# Minibinder mutations against a MarR family regulator

The target was a DNA-binding MarR family transcriptional regulator from Actinomycetes.

Target sequence: MTMRRENEAMRVFAALVRAVHAISQDGARELRTHGFTPAQYQLLVLVGADPGCRQHQLGEALGVTKSNVSMLITKLEAAGLLARVPEGAAYALHLTPEGAATVARLRPEHSRFIARRFADLDDDELACLKRLVDKLSDD

Starting binder sequence: SEEQEEVARQLDELLAEMERAFDADGDLPEEEREDFERRLGELLVKYQPQLNAFMVQLLPDPDEAREWLDQARGNR

All structures and binding outcomes described here were computed rather than measured.

## Isoleucine in place of Met18

Per the model, isoleucine in place of Met18 probably did not alter affinity. The methionine, on the binder's first helix, had rested against target Met10, while isoleucine only grazed target Met10 and Ala14. The starting design remained the parent, the base for further mutations.

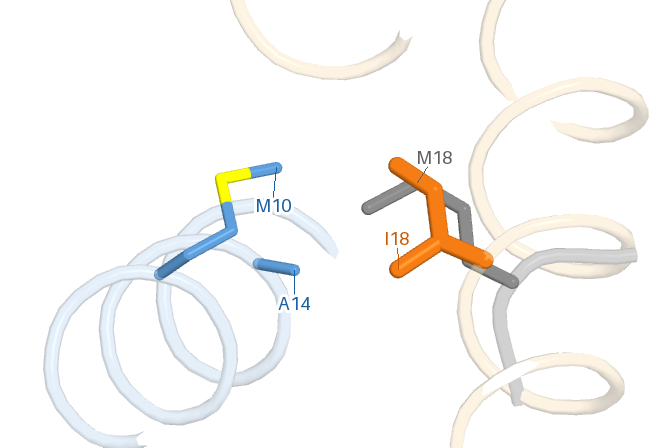
Isoleucine (orange) in place of binder Met18 (gray), with target Met10 and Ala14 (blue). Only one of the repeated predictions is pictured each time, with dashes for its possible hydrogen bonds; the discussion ignores those that don't recur across predictions.

## Alanine in place of Leu15

Alanine in place of Leu15 impaired predicted binding and was dropped. This first-helix leucine had lain against target Val17 and Arg18. The candidate could not be placed reliably on the target, possibly because a methyl group was too short to reach that surface.

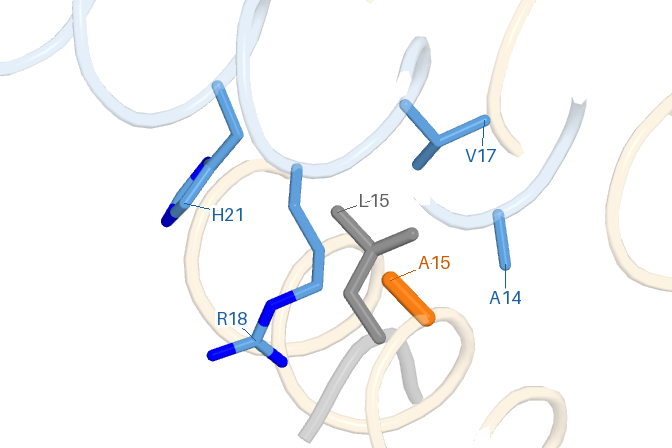
Alanine in place of binder Leu15, with target Ala14, Val17, Arg18 and His21.

## Methionine in place of Leu51

The candidate with methionine in place of Leu51 showed unchanged predicted binding, and the parent stayed. On the binder's second helix, methionine settled against target Val20, which leucine had only brushed. Elsewhere, binder Arg66 lost its hydrogen bond to the backbone of target Ala49.

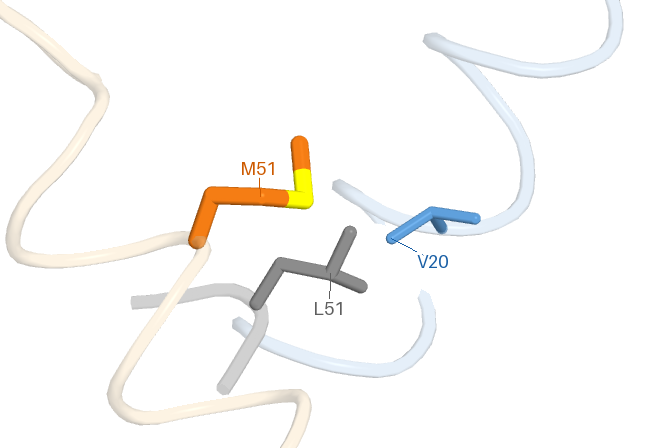
Methionine in place of binder Leu51, with target Val20.

## Glutamate in place of Leu11

Glutamate in place of Leu11 probably lowered affinity, according to the model, and was discarded. The first-helix leucine had covered target Val17 and His21. No dependable arrangement of the complex emerged, perhaps because burying a charge beside valine was costly.

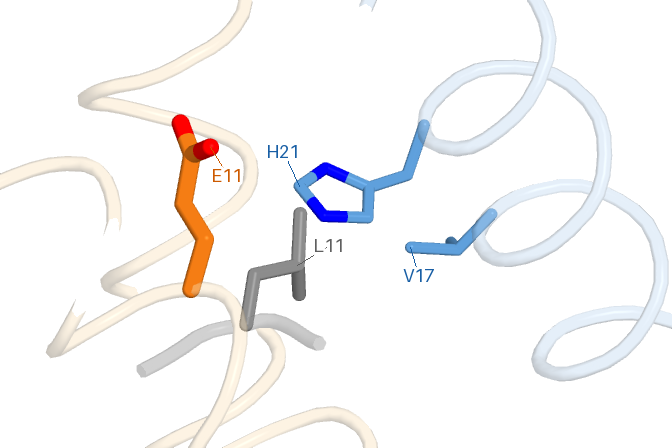
Glutamate in place of binder Leu11, with target Val17 and His21.

## Phenylalanine in place of Leu11

Phenylalanine in place of Leu11 weakened modelled binding and was not kept. Leucine's fit against target Val17 and His21 gave way to an uncertain binder position. Hydrophobicity alone seemed insufficient, and the rigid ring may have been too bulky.

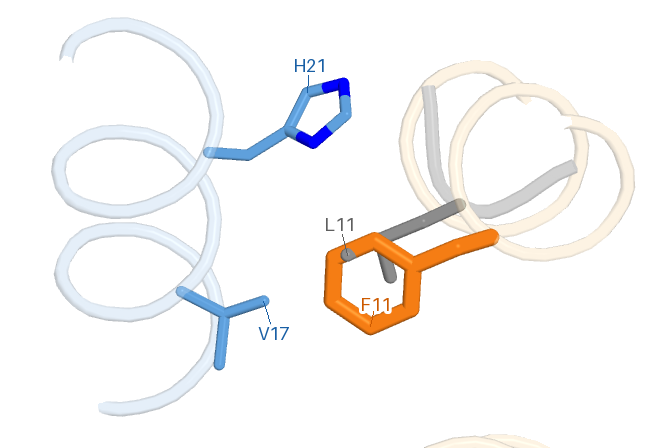
Phenylalanine in place of binder Leu11, with target Val17 and His21.

## Glycine in place of Leu11

The candidate with glycine in place of Leu11 showed poorer predicted binding and was set aside. Its placement was unreliable. Glycine left no side chain to meet target Val17 and His21, and its flexibility may also have loosened the helix.

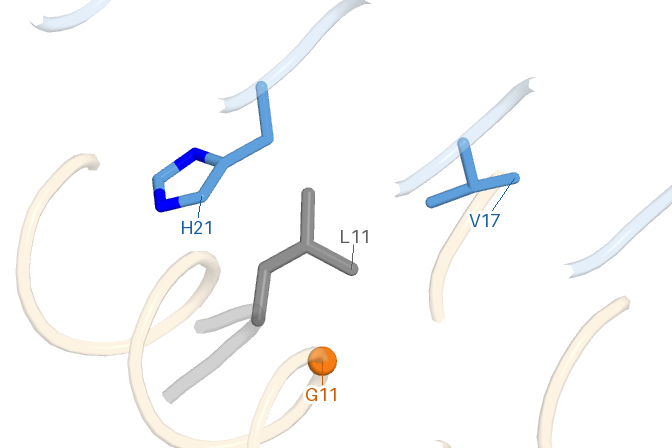
Glycine in place of binder Leu11, with target Val17 and His21.

## Glutamine in place of Met18

Per the model, glutamine in place of Met18 probably reduced affinity, so the parent stood. Methionine had leaned on target Met10, whereas this candidate yielded no trustworthy complex. Since isoleucine had been tolerated, the position appeared to need a nonpolar side chain more than a particular shape.

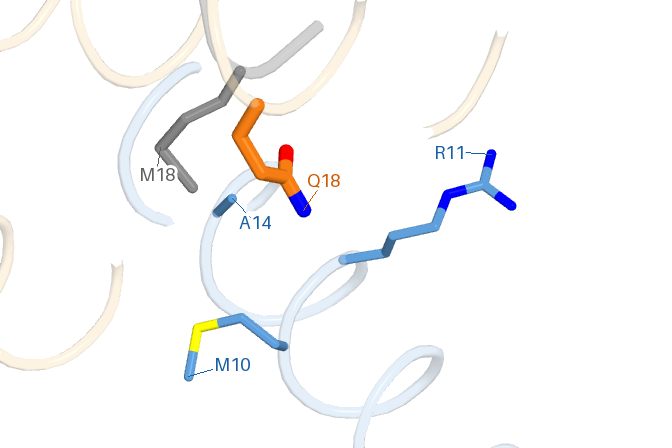
Glutamine in place of binder Met18, with target Met10, Arg11 and Ala14.

## Leucine in place of Glu30

Leucine in place of Glu30 did not move predicted binding and was not adopted. Both side chains, early in the binder's second helix, only skimmed target Met3, which probably left their chemistry little to act on.

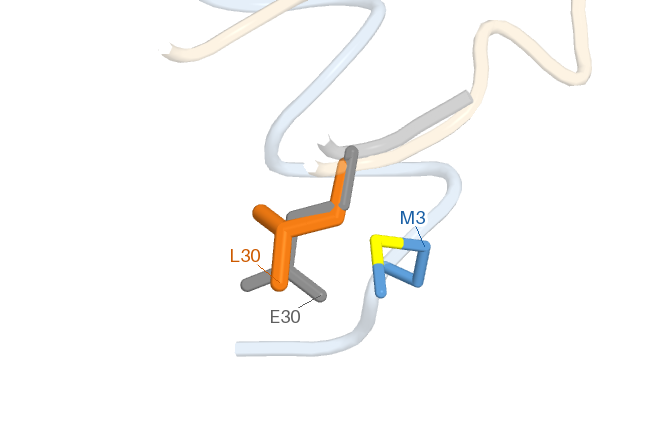
Leucine in place of binder Glu30, with target Met3.

## Methionine in place of Phe22

The candidate with methionine in place of Phe22 showed about the same computed binding, and the parent was retained. Methionine preserved this first-helix position's packing against target Met10 and Arg11 and its backbone hydrogen bond to the latter. Farther away, binder Leu59 lost its hydrogen bond to target Arg107, and binder Pro62 its packing against target Ala49.

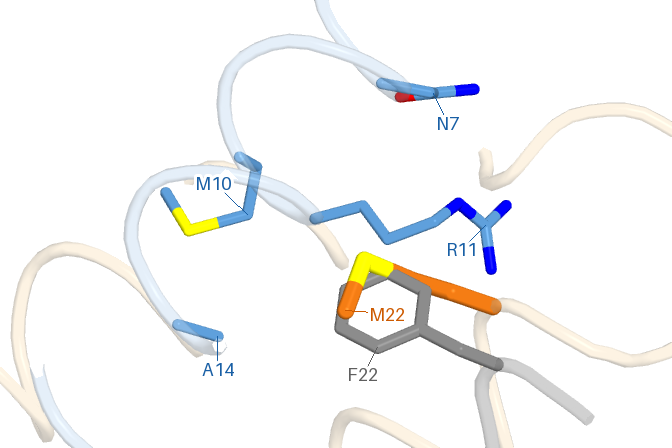
Methionine in place of binder Phe22, with target Asn7, Met10, Arg11 and Ala14.

## Phenylalanine in place of Leu69

Phenylalanine in place of Leu69 probably boosted affinity, per the model, and this candidate became the parent. From the binder's third helix, leucine had reached only target Leu46. The ring also met target Asp50, Cys53, Gln57, Leu58 and Ala61, apparently filling a patch too broad for leucine.

Nearby, binder Arg66 gained a salt bridge with target Asp50, and binder Trp68 and Ala72 came against target Leu46 and Ala61, respectively. Binder Pro62 eased away from target Ala49.

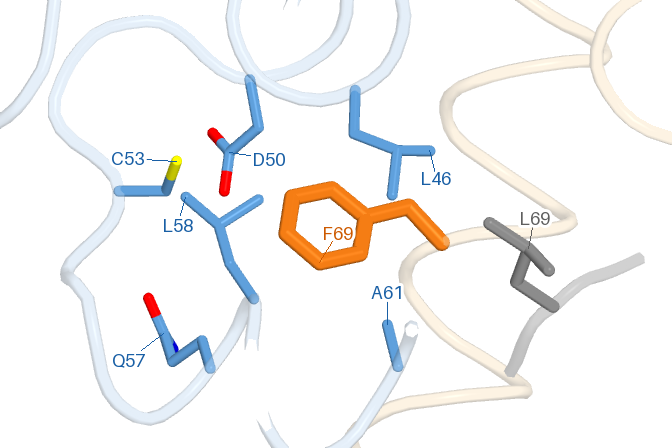
Phenylalanine in place of binder Leu69, with the old binder laid onto the new pose and target Leu46, Asp50, Cys53, Gln57, Leu58 and Ala61.

## Tyrosine in place of Trp68

Tyrosine in place of Trp68 impaired predicted binding and was rejected. The third-helix tryptophan had rested on target Leu46, but tyrosine made no lasting contact with the target. Its smaller, more polar ring probably could not cover the same surface.

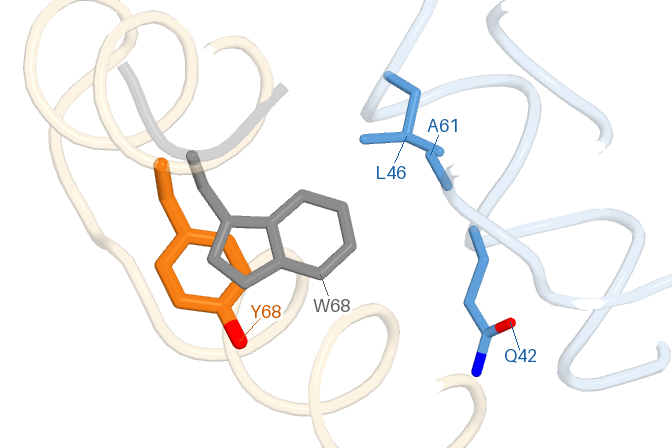
Tyrosine in place of binder Trp68, with target Gln42, Leu46 and Ala61.

## Tyrosine in place of Leu44

The candidate with tyrosine in place of Leu44 showed poorer modelled binding and was dropped. The second-helix leucine had nestled against target Phe13 and Val17, whereas tyrosine found no stable partner, perhaps being too large for that hydrophobic spot. Binder Tyr47 also lost a hydrogen bond to target Ser24, although the backbone of binder Ala53 gained one to target Gln42.

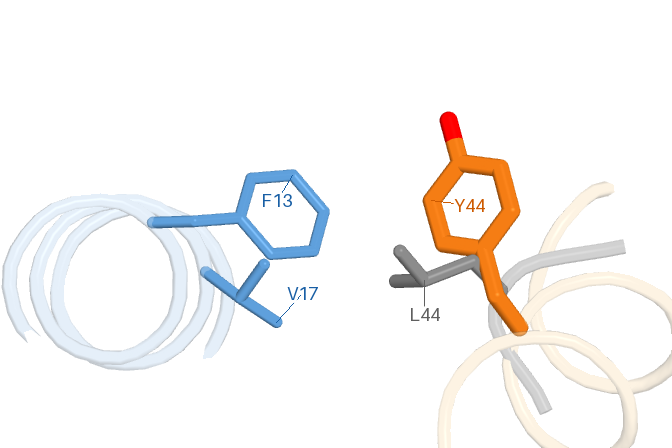
Tyrosine in place of binder Leu44, with target Phe13 and Val17.

## Aspartate in place of Pro62

According to the model, aspartate in place of Pro62 probably raised affinity, and it was carried forward. Proline, early in the binder's third helix, had scarcely reached target Ala49 and Arg107. Aspartate sat against the alanine and formed a salt bridge with the arginine, a charge pairing that plausibly explained the gain.

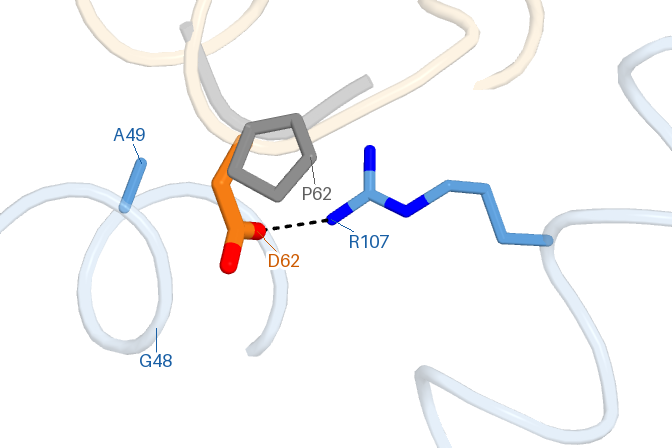
Aspartate in place of binder Pro62, with target Gly48, Ala49 and Arg107.

## Glutamine in place of Leu15

Glutamine in place of Leu15 left predicted binding about level and was not kept. It retained leucine's packing against target Val17 and Arg18, though not Ala14. Alongside the alanine result in an earlier parent, this suggested that reach mattered more here than strict hydrophobicity.

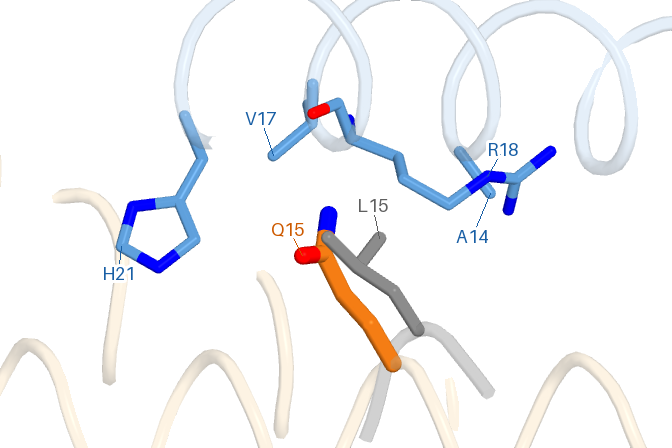
Glutamine in place of binder Leu15, with target Ala14, Val17, Arg18 and His21.

## Valine in place of Phe22

The candidate with valine in place of Phe22 showed essentially unchanged predicted binding, so the parent stayed. The ring had spanned target Asn7, Met10 and Arg11, while valine met only the arginine. As with methionine, an aromatic ring seemed dispensable here.

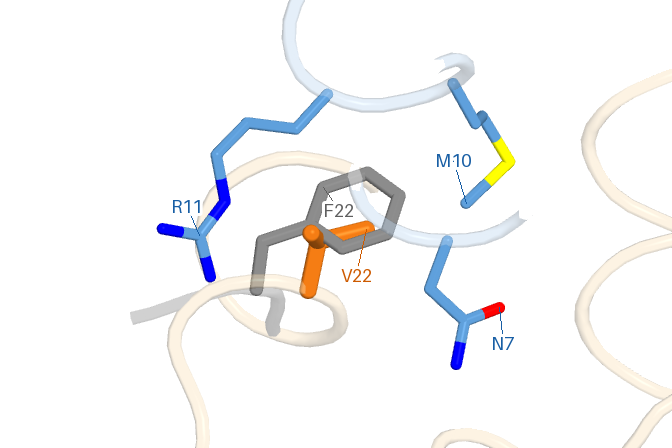
Valine in place of binder Phe22, with target Asn7, Met10 and Arg11.

## Arginine in place of Leu11

Per the model, arginine in place of Leu11 probably lowered affinity sharply, and it was discarded. Arginine lay against target His21 and hydrogen-bonded to it, but gave up leucine's contact with target Val17. Binder Tyr47 and Leu28 lost hydrogen bonds to target His21 and Asn7, respectively. The long, charged side chain seemed to cost more than its new bond repaid.

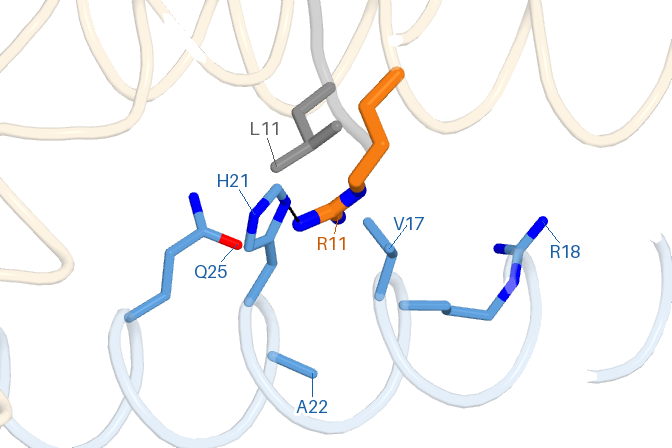
Arginine in place of binder Leu11, with target Val17, Arg18, His21, Ala22 and Gln25.

## Proline in place of Gly26

Proline in place of Gly26 improved predicted binding, making this candidate the parent. In the loop between the binder's first two helices, a glancing contact with target Asn7 became a backbone hydrogen bond. Proline restricts backbone motion and may have held the loop in a suitable shape.

Elsewhere, binder Gln57 gained packing against target Gly27 and Phe113 and a hydrogen bond to that glycine's backbone, while binder Leu44 lost its packing against target Phe13.

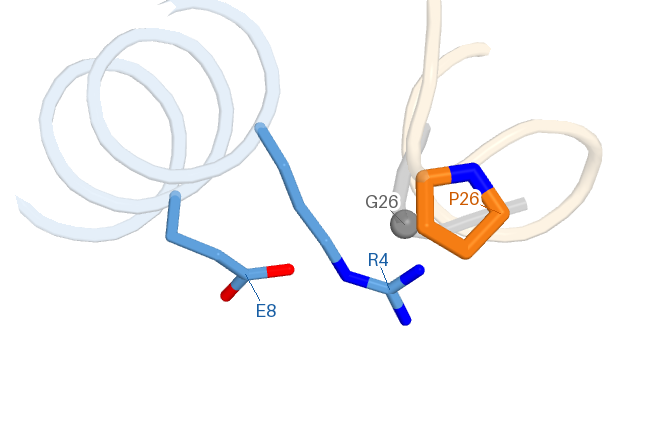
Proline in place of binder Gly26, with target Arg4 and Glu8.

## Asparagine in place of Arg76

The candidate with asparagine in place of Arg76 showed similar computed binding and was not adopted. At the binder's C-terminus, arginine had made no persistent contact, whereas asparagine touched target Glu60. Binder Arg73 lost its hydrogen bond to target Gln57, possibly offsetting any benefit.

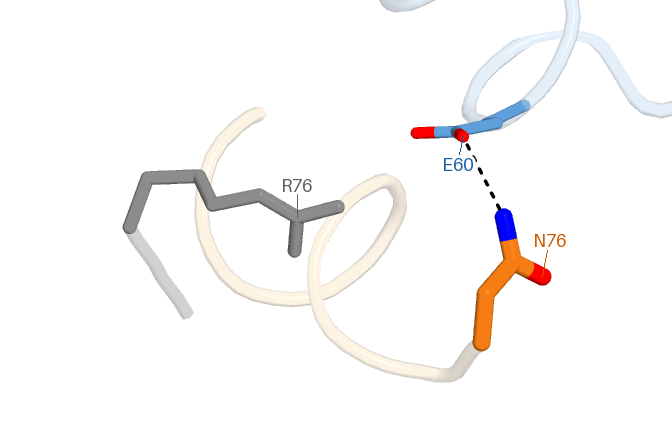
Asparagine in place of binder Arg76, with the old binder laid onto the new pose and target Glu60.

## The final design

The best design carried proline in place of Gly26, aspartate in place of Pro62 and phenylalanine in place of Leu69. It was predicted to bind far better than the starting design, with a confidently modelled interface.

Final binder sequence: SEEQEEVARQLDELLAEMERAFDADPDLPEEEREDFERRLGELLVKYQPQLNAFMVQLLPDDDEAREWFDQARGNR

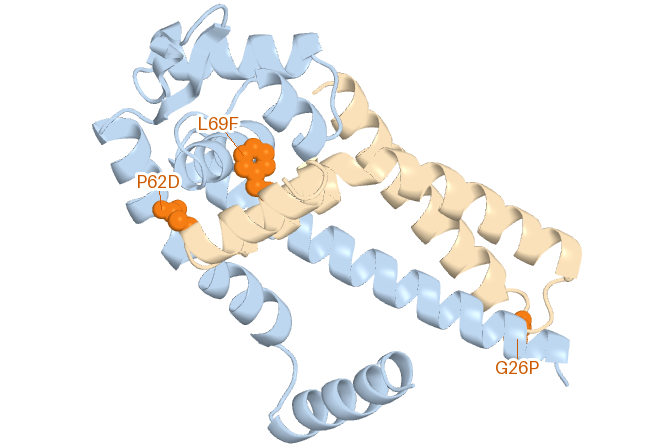
The final complex, with the target pale blue, the binder pale orange and side chains that differ from the start as orange spheres.

## What the predictions favored

Along the target helix bearing Met10, Phe13, Val17 and His21, the predictions favored medium-sized nonpolar side chains. Binder Leu11 tolerated none of the charged, aromatic or glycine replacements tried. Binder position 44 preferred leucine to tyrosine, and position 18 accepted methionine or isoleucine but not glutamine. Binder position 15 appeared to need more length than alanine offered, while position 22 accepted hydrophobic residues of varied size.

Around target Leu46, the predictions favored large aromatics, namely binder Phe69 and Trp68, over leucine and tyrosine at those respective positions. They also favored aspartate at binder position 62, opposite target Arg107, and proline at loop position 26, beside target Asn7. Binder Arg33, Tyr47, Phe54, Val56 and Gln57 supplied much of the remaining interface but were never varied.

Added contact at binder positions 51 and 76 brought no predicted gain. The change most strongly disfavored was arginine at binder position 11, which traded hydrophobic packing for a hydrogen bond.